# Substitutions in a minibinder for bacterial 5-hydroxyisourate hydrolase

Target, a bacterial 5-hydroxyisourate hydrolase: MSAVTTHVLDAAQGKPAADVAVRLETADGKPLPGGAPSATGRTDADGRCRDLGPDRLDAGDYRLTFDTGEYFDRRGTAAFYPEVSITFRITDPEQHHHVPLLLSPFAYSTYRGS

Starting binder: SNDEEKYKVRTIRLDPKGTIKKVNDFLFDSIKEAREFAQAMGFKPSEGENEYTKRLNGDTSILRIQKIEEEQ

Backbone model:
């Protein structure tokens, strides 16, 4: 299981946000474990991205970026944010980090989940 | 064969007259995730562990968590 996972929920429609491109990178531009500059994935039919980089990350700051603009463009919905980036901190590498995104065309929120 | 357990979270927003303004449904893989979503959205427990409420601008929102039964 990847150290970081996410779940994107379309709050305007009350449904999962499927097929959203997601990227994980270190906040300081250093490579992820294994040398890649970033890890990428897309949300599934339930709005989840479970395979997003290595199973373990060092303590440090990381950034998730969601291509929410492309998502709303596919649906013909005017939206304010071309993308959403969430910077978060890992303090205990032994813990899993679930970072959901509650998404609307002109607002979003995030929290640390399980 | 066996299906994975799921938890449906239904939110219902009511105006001050009690008229339904909006209904949303979300699926989660565990009761823990469903409760975390409720807490993150500002809901507080009302009756038992499966119902939550929130008041906003005169409206009342109700959140109910229902385990989806296993399919055979």
């Amino acid at each position: 299981m990847s150290a970081v996972t996410t779940h994107v929920l379309d709050a305007a429609q009350g449904k999962p946000a499927a097929d959203v491109a997601v990227r994980l990178e270190t906040a300081d531009g250093k490579p992820l474990p294994g040398g890649a500059p970033s890890a990428t994935g897309r949300t599934d039919a339930d709005g989840r991205c479970r395979d997003l980089g290595p199973d373990r990350l060092d303590a440090g700051d990381y950034r998730l970026t969601f291509d929410t603009g492309e998502y709303f463009d596919r649906r013909g919905t005017a939206a304010f944010y071309p993308e959403v980036s969430i910077t978060f901190r890992i303090t205990d590498p032994e813990q899993h980090h679930h970072v959901p995104l509650l998404l609307s065309p002109f607002a979003y929120s995030t929290y640390r989940g399980s | 064969s066996n299906d994975e357990e799921k938890y449906k979270v239904r939110t219902i927003r009511l105006d001050p007259k009690g008229t339904i303004k909006k209904v949303n449904d979300f699926l989660f893989d565990s009761i823990k995730e469903a409760r975390e979503f409720a807490q993150a959205m500002g809901f507080k427990p009302s009756e038992g562990e499966n119902e939550y409420t929130k008041r906003l601008n005169g409206d009342t929102s109700i959140l109910r968590i229902q385990k989806i039964e296993e399919e055979q």

All structures and outcomes here are computed predictions, not measurements.

Trial 1. Upon K22P, F28L and A40S, the complex is predicted to form less readily. In the starting binder, Lys22 in the second strand hydrogen-bonds to the backbone of target Ala12, Phe28 on that strand rests against target His7 and Leu9, and Ala40 in the helix meets target Tyr111. The variant has no reliable placement, so its contacts are unknown. Proline may distort the strand and leucine may cover less surface than the ring, but the effects cannot be separated. The start remains the working design.

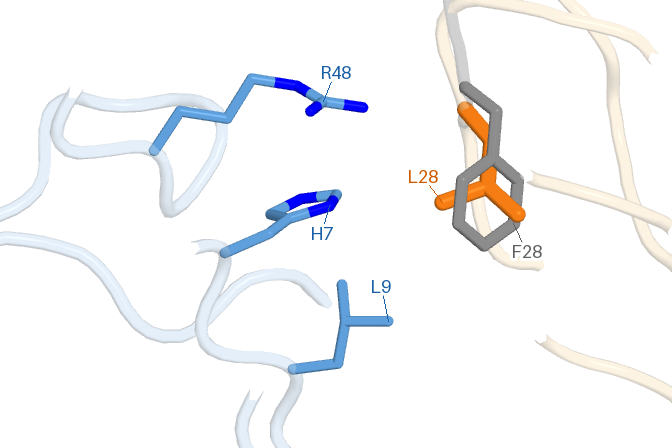
F28L beside target His7, Leu9 and Arg48, with the old side chain gray, the new one orange and target residues blue. Only one of the repeated predictions is pictured each time, with dashes for its possible hydrogen bonds; some don't hold up in repeat predictions, and the text doesn't count them.

Trial 2. The variant with K6H and F37G shows a predicted loss in affinity. Binder Lys6, in the first strand, only grazes target Asp46, while Phe37 in the helix lies against target Leu9 and Leu102. No dependable complex emerges. Histidine gives up most of the positive charge near an acid, and glycine tends to loosen a helix, so either could contribute. Neither is kept.

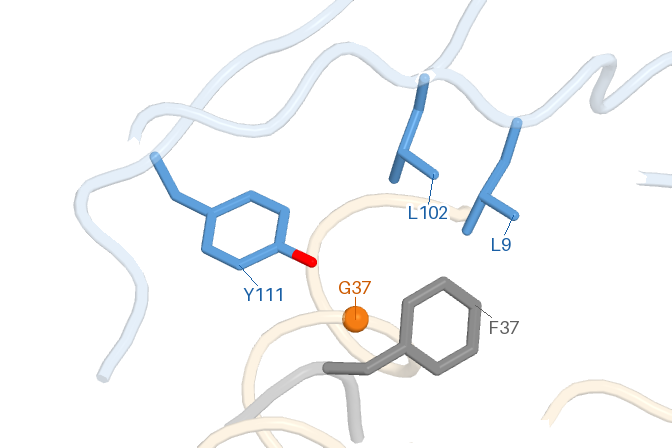
F37G with target Leu9, Leu102 and Tyr111.

Trial 3. With K22R and A40K, affinity for the target is expected to decrease. The positions involved hold the hydrogen bond to target Ala12 and the contact with target Tyr111, and the variant's binding mode is uncertain. Arginine keeps the charge at binder position 22 but changes its geometry, while lysine may be too long for the space alanine occupies. The working design stands.

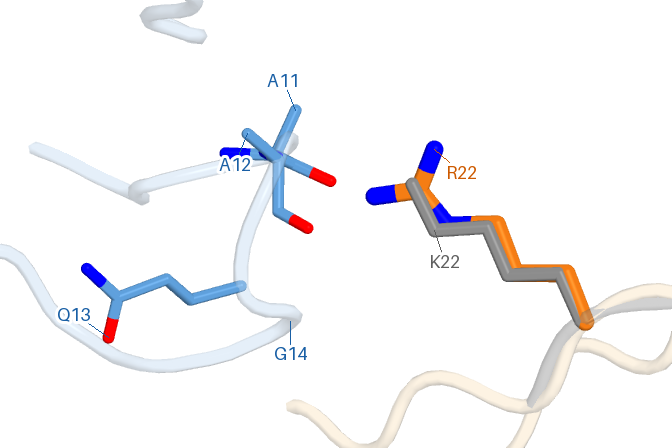
K22R, overlaid on the earlier design's pose, with target Ala11, Ala12, Gln13 and Gly14.

Trial 4. K22V with E33D seems, in the prediction, to hurt binding. Binder Glu33, in the helix, forms a salt bridge with target Arg48, and the shorter aspartate may not reach as well. Valine has no polar side chain to offer target Ala12. Both explanations are inferences, since the variant cannot be placed with confidence, and both substitutions are dropped.

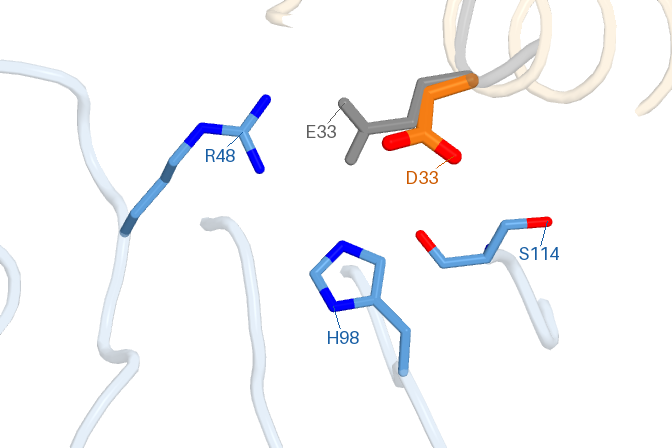
E33D, overlaid on the earlier design's pose, with target Arg48, His98 and Ser114.

Trial 5. Under K6R and N24S, predicted affinity moves sharply upward. Binder Arg6 forms a salt bridge with target Asp46, which lysine only brushed. Ser24, in the second strand, sits against target Gly14 as asparagine did. Next to it, binder Asp25 gains a backbone-to-backbone hydrogen bond with Gly14, and binder Phe26 now reaches target Lys15. Arginine's reach and a closer fit around the smaller serine may both help. The pair is carried into the working design.

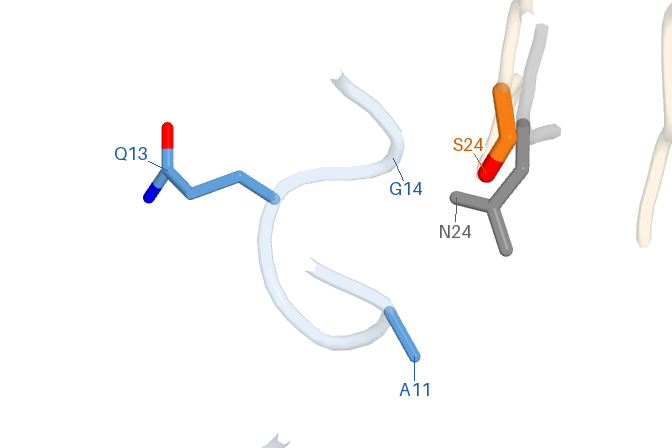
N24S with target Ala11, Gln13 and Gly14.

Trial 6. Predicted binding with R6A, S24G and A40R is much worsened. Alanine cannot keep the salt bridge to target Asp46, glycine makes the binder's strand more flexible beside target Gly14, and arginine brings bulk and charge toward target Tyr111. The model finds no convincing arrangement, and any of these could be responsible. None is retained.

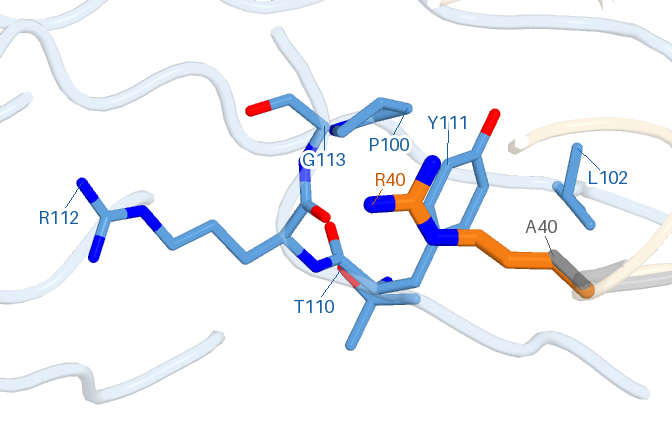
A40R, overlaid on the earlier design's pose, with target Pro100, Leu102, Thr110, Tyr111, Arg112 and Gly113.

Trial 7. Upon F26W and F37W, the modelled complex forms far less readily. Binder Phe26 lies across target Leu9, Gly14 and Lys15, and binder Phe37 also touches Leu9, along with Leu102. The variant has no trustworthy pose. Tryptophan preserves the aromatic character, so crowding by the larger rings around Leu9 is a plausible cause. The working design keeps its phenylalanines.

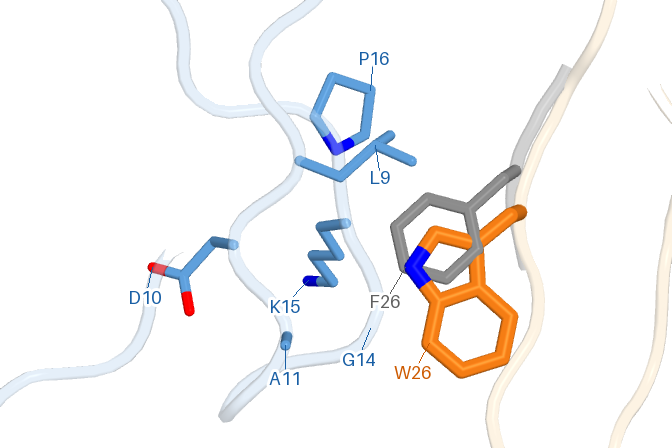
F26W with target Leu9, Asp10, Ala11, Gly14, Lys15 and Pro16.

Trial 8. The variant with F28S, K32T and F37W shows a large predicted loss in affinity, and its position on the target is unresolved. Serine removes the ring covering target His7 and Leu9. Threonine, a poor helix former, replaces the binder lysine that leans on target Ser114. Tryptophan at binder position 37 recurs, but again in company, so its share is unknown. The variant is set aside.

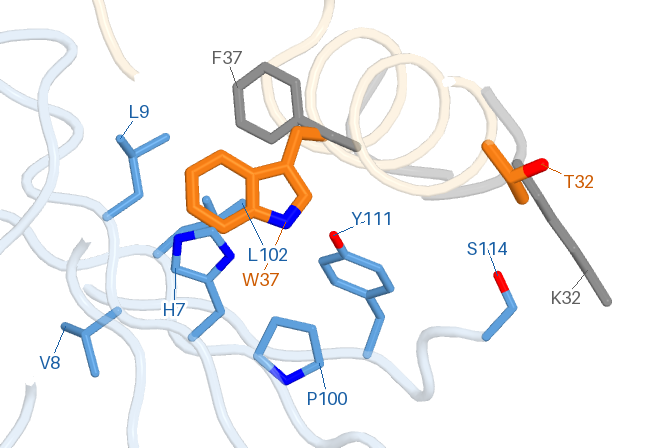
F37W and K32T with target His7, Val8, Leu9, Pro100, Leu102, Tyr111 and Ser114.

Trial 9. With D29Y and E33Q, affinity is expected to decrease greatly. Binder Asp29, in the loop before the helix, forms salt bridges with target Arg48 and Arg50, while Glu33 pairs with Arg48 and touches Ser114. No reliable complex is found. Removing both acids may leave Arg48 without a countercharge, and tyrosine's bulk may add to the problem. The working design is unchanged.

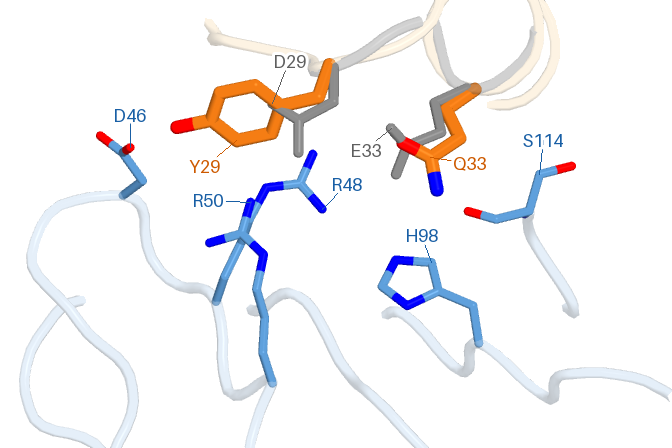
D29Y and E33Q, overlaid on the earlier design's pose, with target Asp46, Arg48, Arg50, His98 and Ser114.

Trial 10. D25E, F37A and K44V together seem to help predicted binding. Binder Glu25 keeps the main-chain hydrogen bond to target Gly14, and loop position 44 has no lasting target contact before or after. Ala37 gives up the packing on target Leu9 and Leu102 and only skims Tyr111. These contacts do not explain the gain, though they show that the ring at 37 is dispensable in this combination. All three substitutions join the working design.

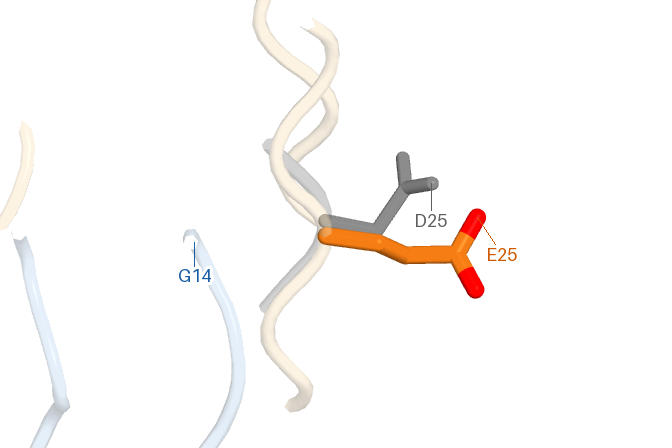
D25E with target Gly14.

Trial 11. Under D3S and K32Q, predicted affinity hardly moves. Binder position 3, in a loop, stays clear of the target. Gln32 keeps lysine's contact with target Ser114 and adds a hydrogen bond to it. The bond brings no evident benefit, perhaps because water serves these polar groups about as well. Neither substitution is adopted.

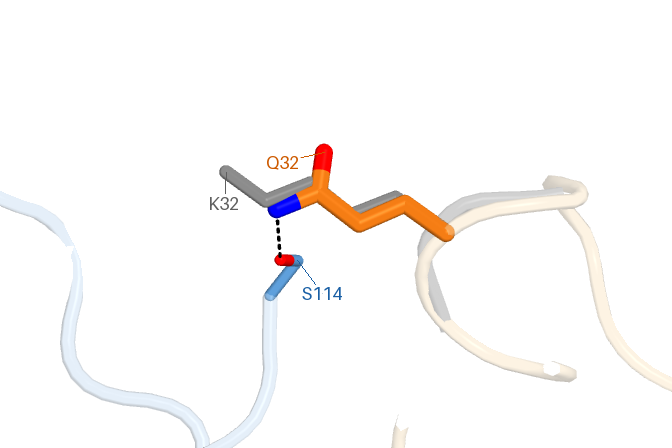
K32Q with target Ser114.

Trial 12. Predicted binding with V23A and D29G is about steady. Binder position 23, in the second strand, remains marginal, grazing target Gln13 and now Gly14. Gly29 loses the salt bridges to target Arg48 and Arg50 and keeps just a faint touch on Arg48. Those bridges therefore appear expendable, possibly because binder Glu33 is still there to balance Arg48. The working design keeps Val23 and Asp29.

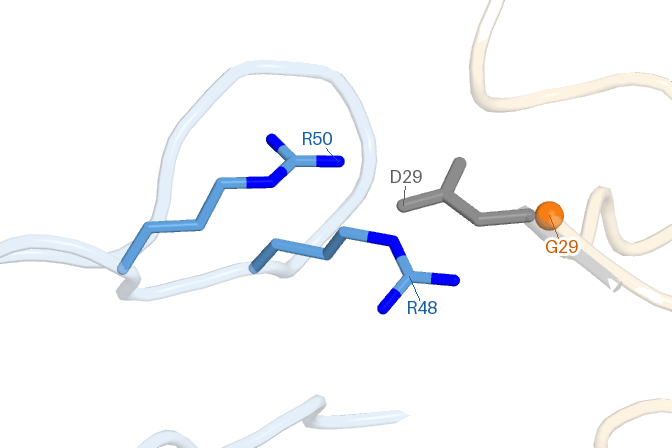
D29G with target Arg48 and Arg50.

Trial 13. Upon E25R and L27D, the complex is predicted to form more readily. Binder Arg25 preserves the backbone bond to target Gly14 despite the charge reversal, and neighboring Phe26 gains contact with target Asp10. Leu27, on the same strand, only brushed target His7, Asp46 and Arg48. Its replacement sits near the like charge of Asp46, which would ordinarily be unfavorable, so the contacts give no clear account of the gain. Both substitutions enter the working design.

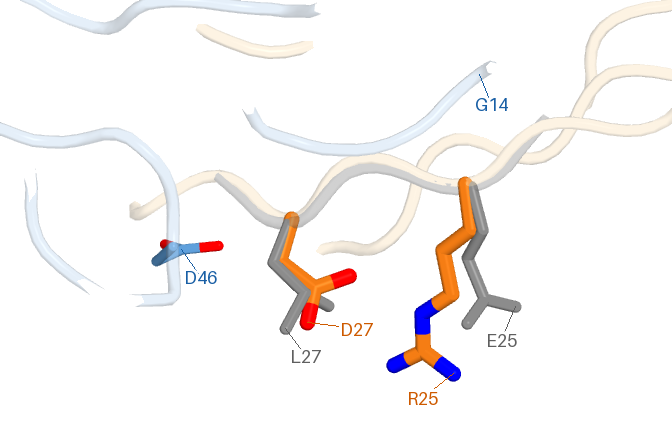
E25R and L27D with target Gly14 and Asp46.

Trial 14. The variant with R6S, E33R and A40H shows a steep predicted loss in affinity and no settled binding mode. Binder Arg6 lies near the like charge of target Arg48 but pairs with Asp46, a bridge serine cannot make. Arginine at 33 would turn attraction to Arg48 into repulsion, and histidine at 40 may crowd target Tyr111. The blame cannot be divided, and none is kept.

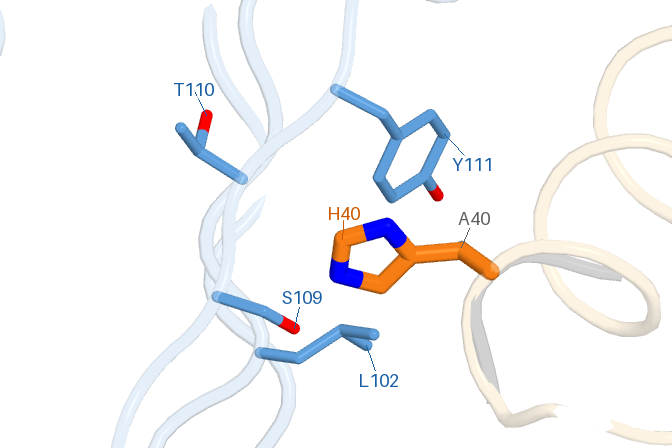
A40H, overlaid on the earlier design's pose, with target Leu102, Ser109, Thr110 and Tyr111.

Trial 15. With K32Q and E47K, affinity is expected to stay roughly put. Binder Gln32 rests on target Ser114 as lysine does, this time without a hydrogen bond. Loop position 47 makes no persistent target contact with either charge, which may be why the reversal passes unnoticed. The working design stands.

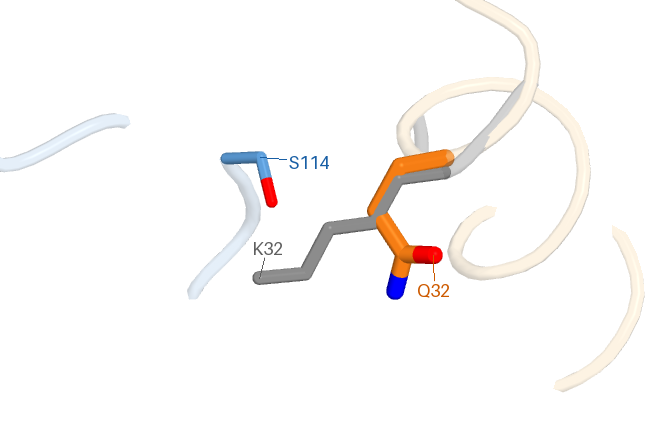
K32Q with target Ser114.

Trial 16. T19K with K32Q seems binding-neutral in the prediction. Binder position 19 is in a loop that does not engage the target with either residue, and Gln32 again takes over the contact with target Ser114. That contact apparently needs no positive charge. Neither substitution is carried forward.

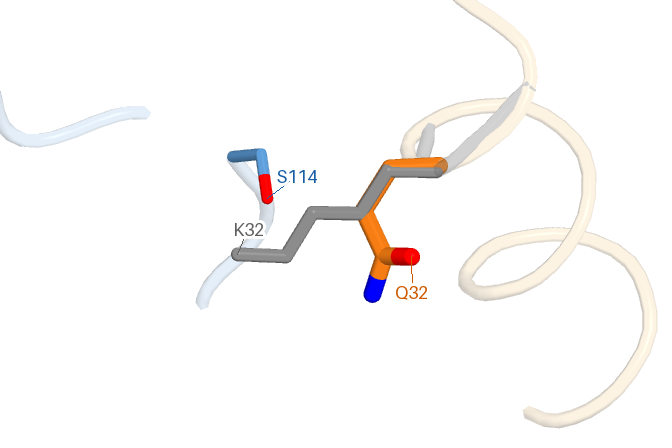
K32Q with target Ser114.

Trial 17. Under D27R and E33W, predicted affinity moves far downward. Arginine at binder position 27 would remove the like-charge pairing with target Asp46, but could itself be repelled by Arg48. Tryptophan replaces the acid that bridges to Arg48 with a large neutral ring. With no credible pose the cause stays open, although every variant that alters Glu33 has fared worse. The working design is retained.

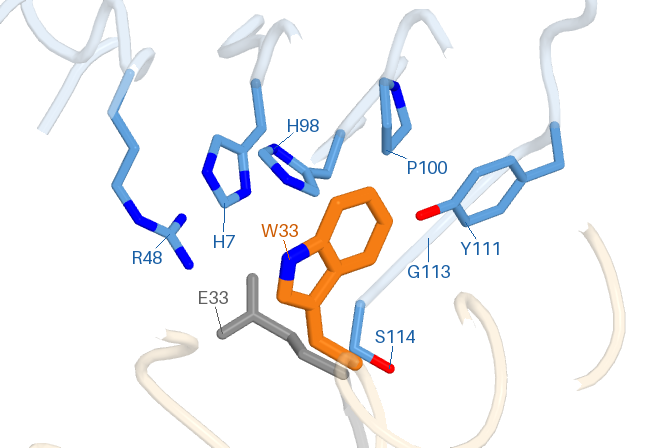
E33W, overlaid on the earlier design's pose, with target His7, Arg48, His98, Pro100, Tyr111, Gly113 and Ser114.

Trial 18. Predicted binding with R25E and K32Q is essentially steady. Binder Glu25 holds the same backbone bond to target Gly14, Gln32 only grazes target Ser114, and binder Phe26 loses its contact with target Asp10. Neither that contact nor the charge at 25 seems decisive. The substitutions are not adopted.

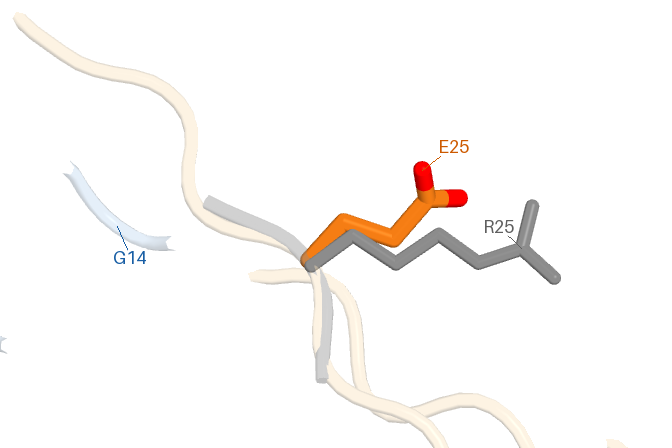
R25E with target Gly14.

The best design is the one from trial 13, carrying K6R, N24S, D25R, L27D, F37A and K44V relative to the start. It has a confidently modelled interface and far better predicted binding than the starting binder.

Final binder: SNDEERYKVRTIRLDPKGTIKKVSRFDFDSIKEAREAAQAMGFVPSEGENEYTKRLNGDTSILRIQKIEEEQ

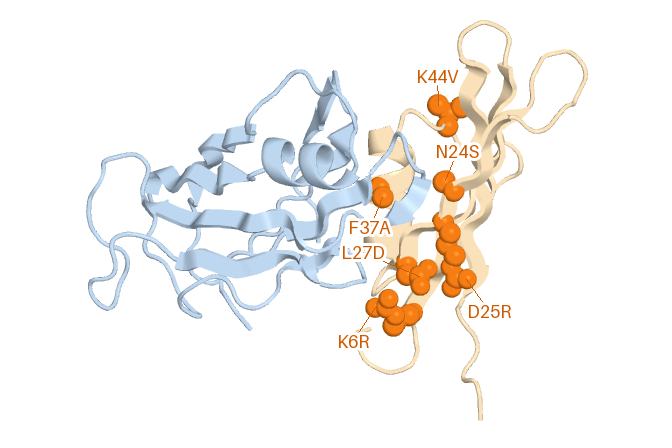
The whole final complex, with the target pale blue, the binder pale orange and side chains that differ from the start as orange spheres.

The predictions favor a binder whose second strand lies along target Ala11 to Gly14. Binder Lys22 hydrogen-bonds to the backbones of Ala11 and Ala12, a small Ser24 fits against Gly14, and position 25 bonds to Gly14 through its main chain, accepting either charge. Binder Phe26 and Phe28 cover target Leu9, with Phe26 extending to Lys15 and Pro16, and Phe28 to His7.

For charge, the models favor binder Arg6 opposite target Asp46 and binder Glu33 opposite target Arg48, while the salt bridges from Asp29 appear optional. On the helix they favor a small Ala40 against target Tyr111, and alanine suffices at 37. Binder Met41 on target Leu102 and Glu36 on target Gly113 and Ser114 persist but are untested. Lysine and glutamine serve about equally at 32.

The predictions argue against replacing Lys22, Glu33 or Ala40, removing the positive charge at 6, shrinking Phe28, and placing tryptophan at 26 or glycine or tryptophan at 37. Every substitution was tried alongside others, so these preferences rest on combinations and recurring patterns, not isolated effects.